# Designing a minibinder for the SH3b domain of bacteriocin BCN5

The target is an SH3b domain of bacteriocin BCN5 from Clostridium perfringens. The site spans strands and neighboring loops, with a mix of aromatic, aliphatic and polar side chains.

Target sequence: EATGEVINVQSFLNVREGAGLYTNSIGQLRQGNKVNIVAKNGDWYKIKYGSEYGYVNSGYIIILK

Starting binder, a helical design of 81 residues: SEERKRRNARVLERFSRFLAARGFSDAEIIRIFNEFDHRELVRRARYMMRRYAGSPSKAALEEALKLPAPPPTAEDLADEQ

Backbone model:
């Protein structure tokens, strides 16, 4: 429902399978990559990721206007 | 597999608590967990919890995290199959 941008990463931001640090990473995003946010689950944004969904820590995302 | 995912999650949960007990903040742990590929992170977690099972300083653990990843053990390779 919103667009976000990856910020404050040195190398990459893991895209996770679930809304938690302990879940598998299914991919990686780089500084400045934009994401389509479809939901928020605690400190995690659910994003569209290819033909799937993934989760990123909201602390690394700024919402774009 | 689902069983492997659960085992890895437990390893990482233990590692998070291991770091917290040794003075790492939540923000530091989140950043550390974001600095490594998932497979590498699980390997490092297992290695560090074994190697530093005592009460090492936070500084010693920070230095350990800067080192190249150790070679995978037979356990790592078997679990990753």

Every structure and binding outcome here is computed, and none is measured. Each candidate alters the working design, the best binder so far.

## S16L+I30Y+R31F+N34G

Problem: In binder helix 1, S16 hydrogen-bonds to target Y22. In helix 2, I30, R31 and N34 touch target L21, Y60 and L13, respectively, and the last two also hydrogen-bond to the target backbone. What would you expect from S16L+I30Y+R31F+N34G?

Solution: Expect weaker binding, probably. No reliable placement emerges. Lost side-chain hydrogen bonds may contribute, but no single change can be blamed.

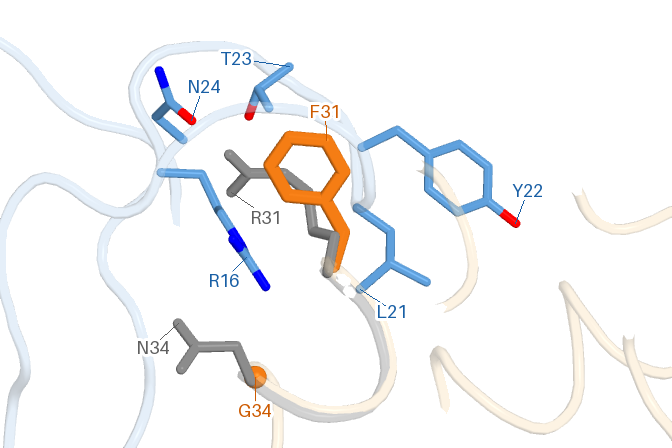
R31F+N34G near target R16, L21 and Y22, with the old binder overlaid on the new pose, old side chains gray, new ones orange and target residues blue. Throughout, dashed lines are the polar contacts of just the one model drawn; a bond that most other predictions lack is treated as absent in the text.

## N34E

Problem: Binder N34 rests against target L13 and hydrogen-bonds to the backbone of target N14. Would N34E be predicted to bind more weakly or more strongly?

Solution: Far more strongly, most likely, and this becomes the working design. E34 forms a salt bridge with target R16, touches target L13, L21, N57 and Y60, and bonds to target N14 through its backbone. Glutamate's extra length and negative charge plausibly suit a pocket containing arginine.

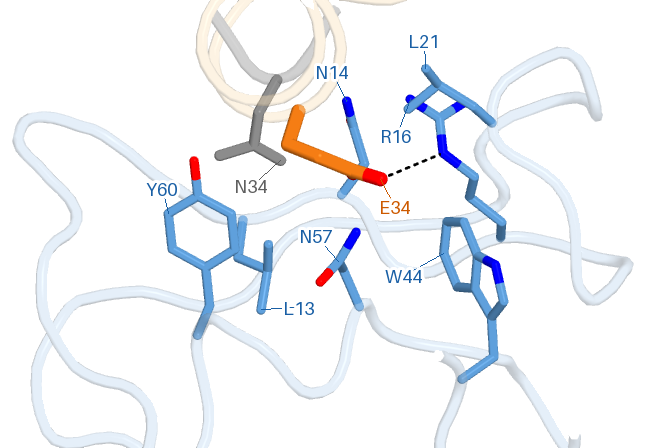
N34E among target L13, N14, R16, L21, W44, N57 and Y60.

## E35Q+M48L

Problem: Binder E35, in helix 2, touches target V9, while M48, in helix 3, has no steady target partner. Does E35Q+M48L improve predicted binding?

Solution: No, it stays roughly where it was, and the changes are dropped. Q35 still touches target V9 and adds hydrogen bonds to target Y60 and the Q10 backbone. Contacts lost at binder R31 and E34 may offset these gains.

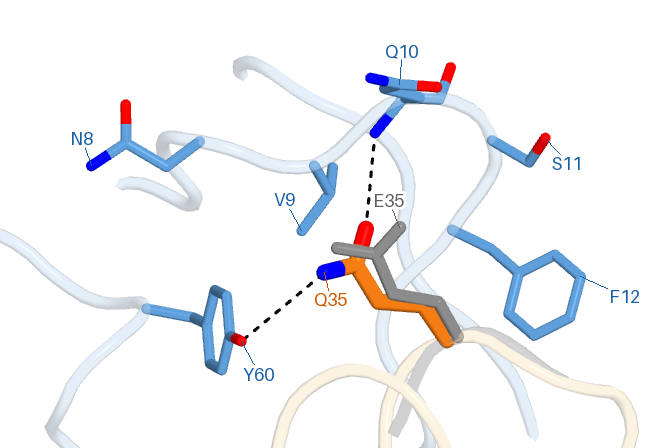
E35Q near target V9, Q10 and Y60.

## R14E+F33V+E35Q+H38Y

Problem: Binder F33, in helix 2, lies against target L21 and Y22, and E35 against target V9. H38, in helix 3, meets target N24 and S25, while R14, in helix 1, makes no lasting contact. What should R14E+F33V+E35Q+H38Y do?

Solution: Expect much weaker binding, with no dependable pose. Losing the phenylalanine ring is one possible cause, though this candidate does not isolate it.

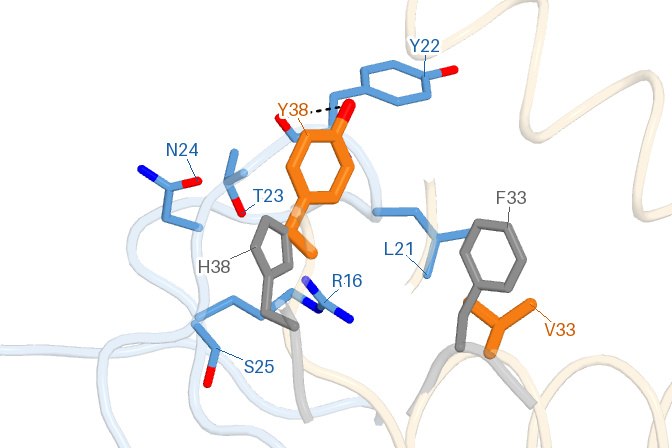
F33V+H38Y near target L21, Y22, N24 and S25.

## K5N+E13Y+S16V+E34Q

Problem: In binder helix 1, K5 pairs with target E17, and E13 and S16 touch target Y22. Binder E34 pairs with target R16. Would K5N+E13Y+S16V+E34Q weaken or strengthen predicted binding?

Solution: It weakens it greatly, leaving the binder's position uncertain. Neutralizing both salt bridges and removing the serine hydroxyl could each contribute.

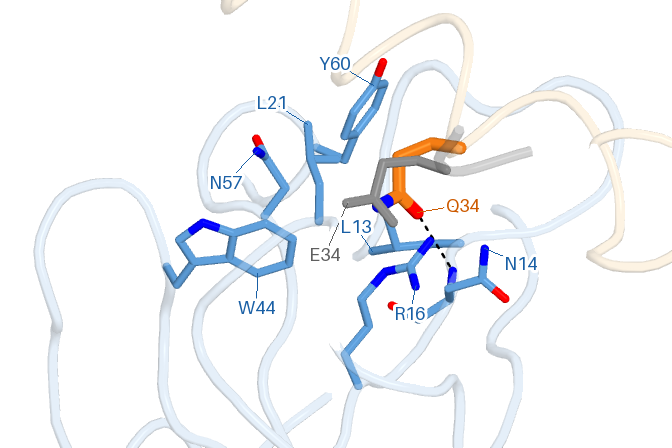
E34Q with target L13, N14, R16 and W44.

## E35Q+F36T+H38Y+Y47S

Problem: Binder E35 touches target V9, the loop residue F36 bonds through its backbone to target N14, and H38 meets target N24 and S25. Y47, in helix 3, has no steady contact. In your view, does E35Q+F36T+H38Y+Y47S help?

Solution: Yes, predicted binding improves, and all four changes are carried forward. Q35 adds a hydrogen bond to the target Q10 backbone, T36 keeps the backbone bond, and Y38 lies against target N24 and S25. S47 gains no partner. The new bond may help, but it also appears with E35Q+M48L without net benefit, so the credit stays with the group.

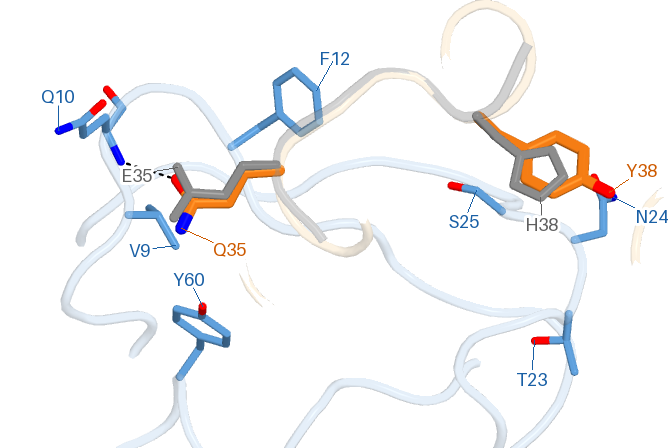
E35Q+H38Y near target V9, Q10, N24 and S25.

## T36E

Problem: Binder T36 holds target N14 through a backbone hydrogen bond. What would you expect from T36E?

Solution: Expect roughly unchanged binding, so T36 stays. E36 makes the same bond, which probably explains the tolerance, since a backbone contact can survive a different side chain.

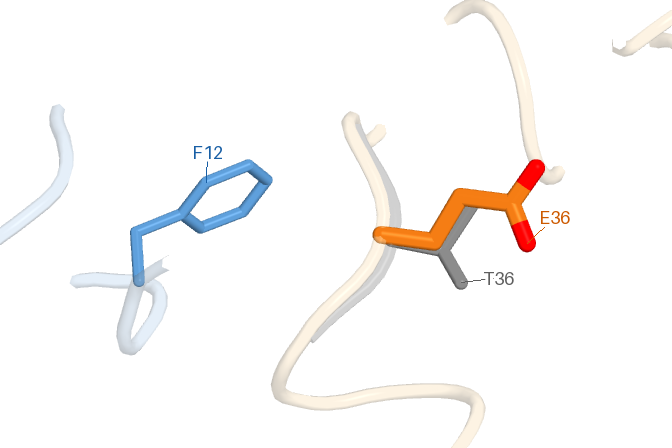
T36E beside target F12.

## S16A

Problem: Binder S16 both touches and hydrogen-bonds to target Y22. Would S16A be predicted to bind more weakly or more strongly?

Solution: Probably neither, and S16 is retained. Alanine loses the hydrogen bond but still rests against the tyrosine, suggesting that the serine hydroxyl adds little.

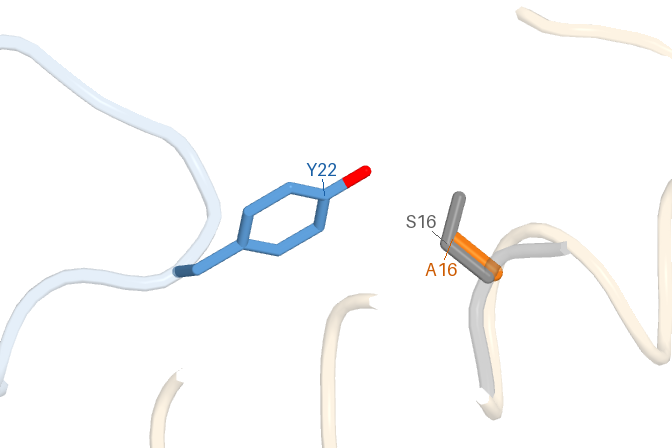
S16A beside target Y22.

## A9W+E13I+E34S+Q35V

Problem: Binder A9 and E13, in helix 1, touch target Y22. E34 occupies the pocket at target R16, and Q35 meets target V9 and Q10. Does A9W+E13I+E34S+Q35V improve the modelled grip?

Solution: No, predicted binding is far worse, and no convincing complex forms. Serine lacks glutamate's reach and charge, and tryptophan may crowd target Y22, but these effects cannot be separated.

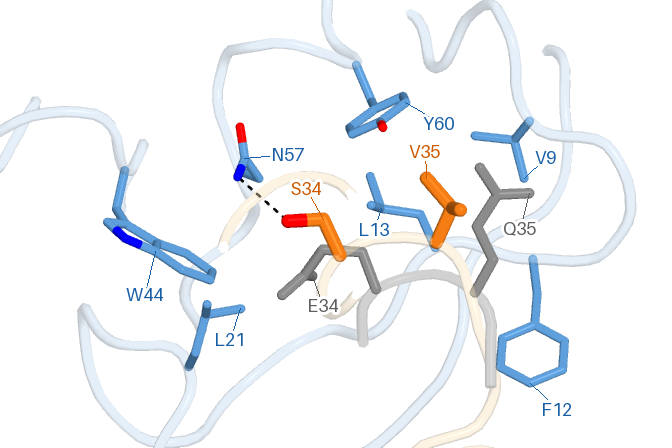
E34S+Q35V near target V9, L13, W44 and Y60.

## D26E+P56A

Problem: Neither binder D26, in helix 2, nor P56, in a loop, consistently touches the target. What do you expect from D26E+P56A?

Solution: Expect about the same binding, so the working design stands. Neither replacement engages the target, which may be why little changes.

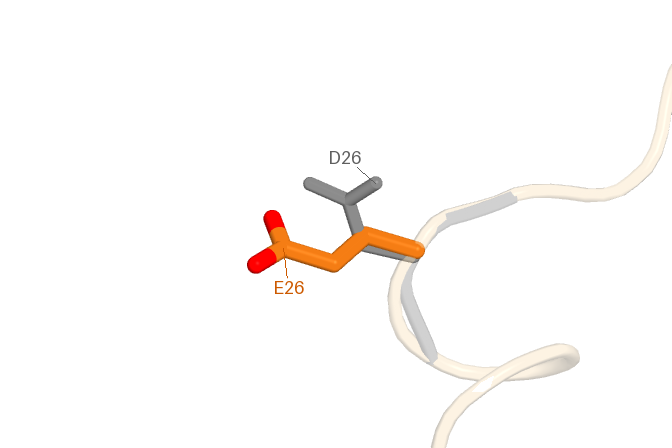
D26E, with no target residue close enough to draw.

## E13T+Y38H

Problem: Binder E13 touches target Y22, and Y38 touches target N24 and S25. Is predicted binding weaker or stronger with E13T+Y38H?

Solution: Roughly equal, and the pair is set aside. Both replacements keep those contacts, and H38 adds hydrogen bonds to target R16 and N24. Binder E34 loses some packing, possibly cancelling the benefit.

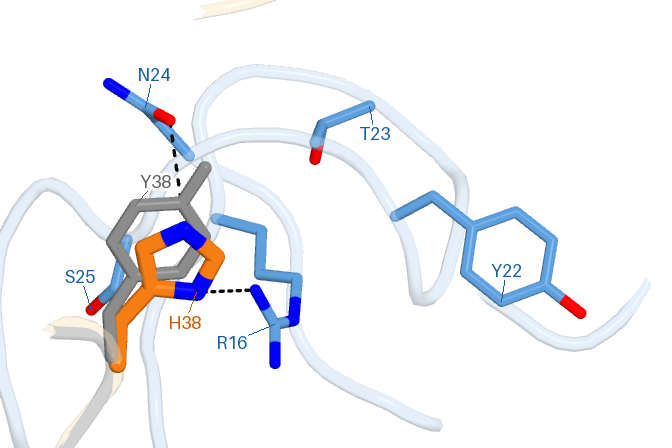
Y38H near target R16, N24 and S25.

## E13L+E34L

Problem: Binder E13 leans on target Y22, while E34 combines pocket packing with its salt bridge to target R16. Does E13L+E34L help?

Solution: No, predicted binding becomes much worse, without a trustworthy pose. Since position 13 tolerates threonine, suspicion falls on E34L, as leucine cannot pair with arginine's charge. E13L may still contribute.

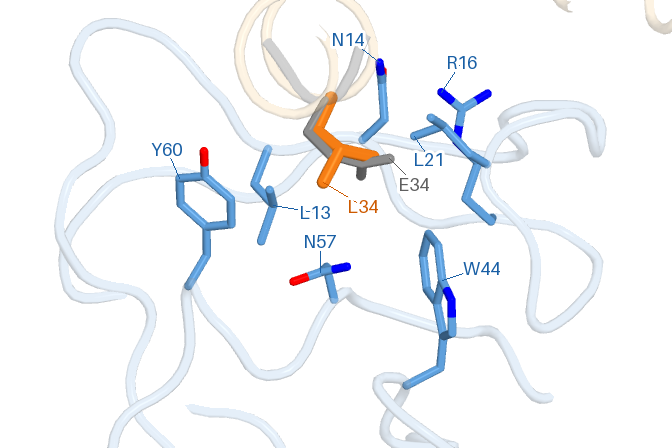
E34L with target L13, R16, L21 and W44.

## P56A+L67A

Problem: Binder P56 and L67 sit in loops without steady target contacts. What would you expect from P56A+L67A?

Solution: Expect slightly stronger binding, and both changes join the working design. Neither alanine engages the target, so the contacts do not explain this small gain.

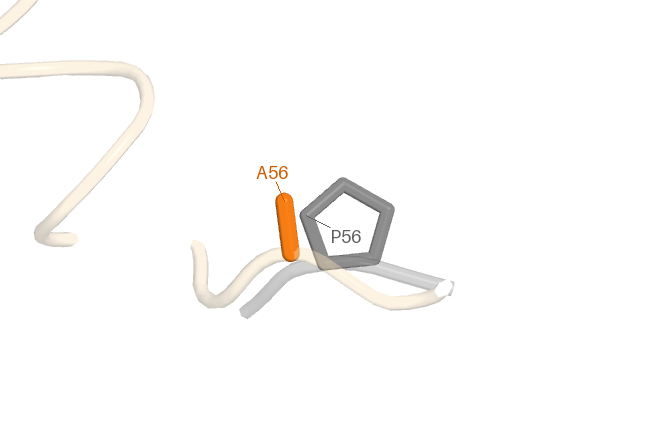
P56A, with no target residue near enough to show.

## L12M+E13F+I30L+R31M

Problem: Binder L12 and E13, in helix 1, touch target Y22. I30 only grazes target L21, N57 and Y60, and R31 grazes target Y60. Would L12M+E13F+I30L+R31M be predicted to bind more weakly or more strongly?

Solution: More weakly, so it is dropped. Binder F13 meets target Y22 and L30 settles against its three neighbors, but M12 and M31 make only glancing contact. Binder E34 loses some packing and a hydrogen bond to target N14. Loosening at positions 12 and 34 may outweigh the gains.

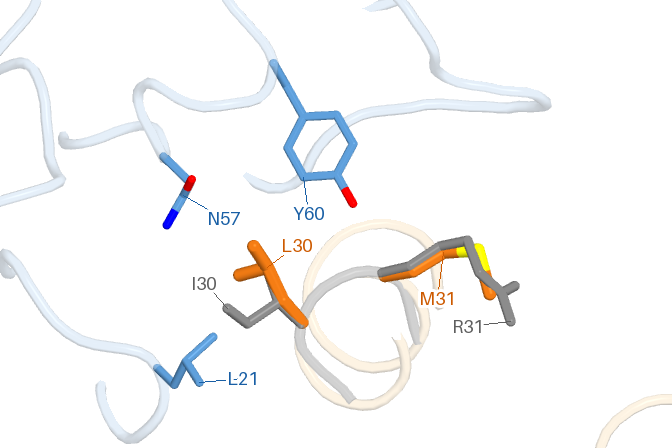
I30L+R31M near target L21, N57 and Y60.

## F33V

Problem: Binder F33 lies against target L21 and Y22, while its backbone bonds to target N14 and R16. Does F33V improve predicted binding?

Solution: No, this change alone makes it far worse, and the pose becomes uncertain. Valine is hydrophobic too, but probably too short to replace the ring, and its branching is less suited to a helix. This could also account for the earlier candidate containing F33V.

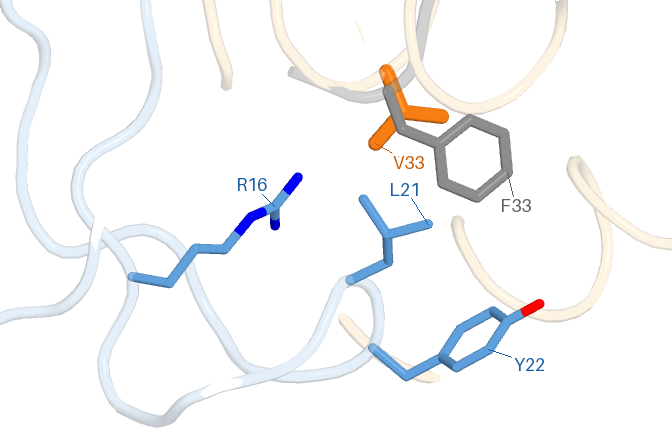
F33V near target R16, L21 and Y22.

## R31W+E34Q+D37H+Y38Q

Problem: Binder R31 grazes target Y60, E34 pairs with target R16, the loop residue D37 hydrogen-bonds to target Q28, and Y38 touches target N24 and S25. What should R31W+E34Q+D37H+Y38Q do?

Solution: Expect much weaker binding. W31 gains packing against target Q10 and Y60, and Q34 stays in the pocket, but with a hydrogen bond replacing the salt bridge. H37 loses the bond to target Q28, and Q38 trades its packing for a bond to target R16. The missing charge at position 34 is a plausible cause, though not an isolated one.

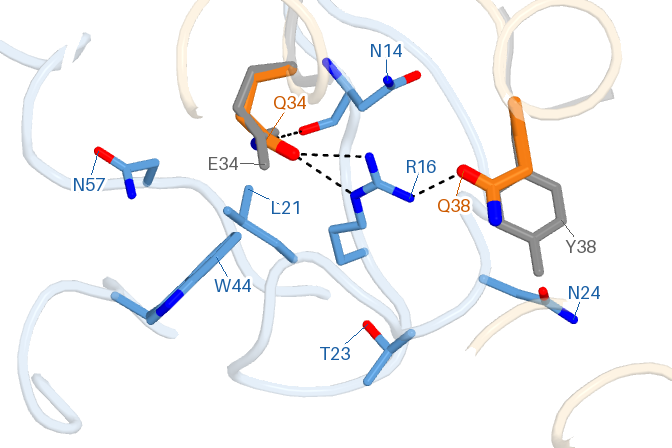
E34Q+Y38Q near target N14, R16, N24 and W44.

## What this target wants

The best design overall carries N34E+E35Q+F36T+H38Y+Y47S+P56A+L67A. It is predicted to bind far better than the start, with a confidently modelled interface.

Final sequence: SEERKRRNARVLERFSRFLAARGFSDAEIIRIFEQTDYRELVRRARSMMRRYAGSASKAALEEALKAPAPPPTAEDLADEQ

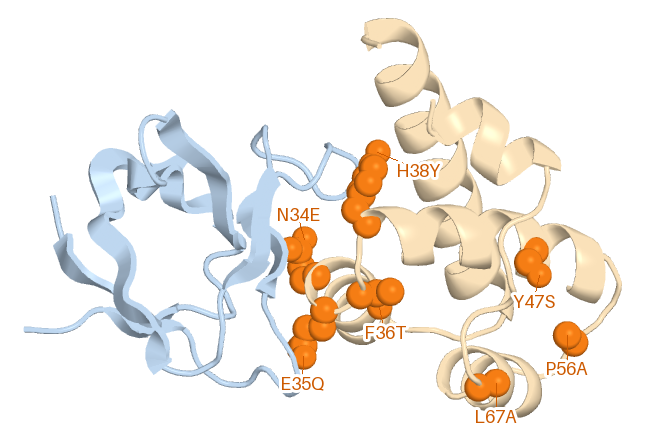
The final complex, with the target pale blue, the binder pale orange and side chains that differ from the start as orange spheres.

The predictions favor two adjacent binder anchors: phenylalanine at 33, against target L21 and Y22, and glutamate at 34, paired with target R16 amid target L13, L21, W44, N57 and Y60. The backbones of binder positions 33, 34 and 36 hold target N14.

Around these anchors, binder positions 9, 12, 13 and 16 cradle target Y22, and K5 pairs with target E17. Binder Q35, D37 and Y38 extend the interface to target V9 through S11, Q28, and N24 and S25, respectively. There appears to be room for serine or alanine at 16, glutamate or threonine at 13 and 36, and tyrosine or histidine at 38.

The predictions argue against shrinking binder F33 to valine or giving up the charge of E34, and added hydrophobic contact looks unhelpful when it comes with a looser E34.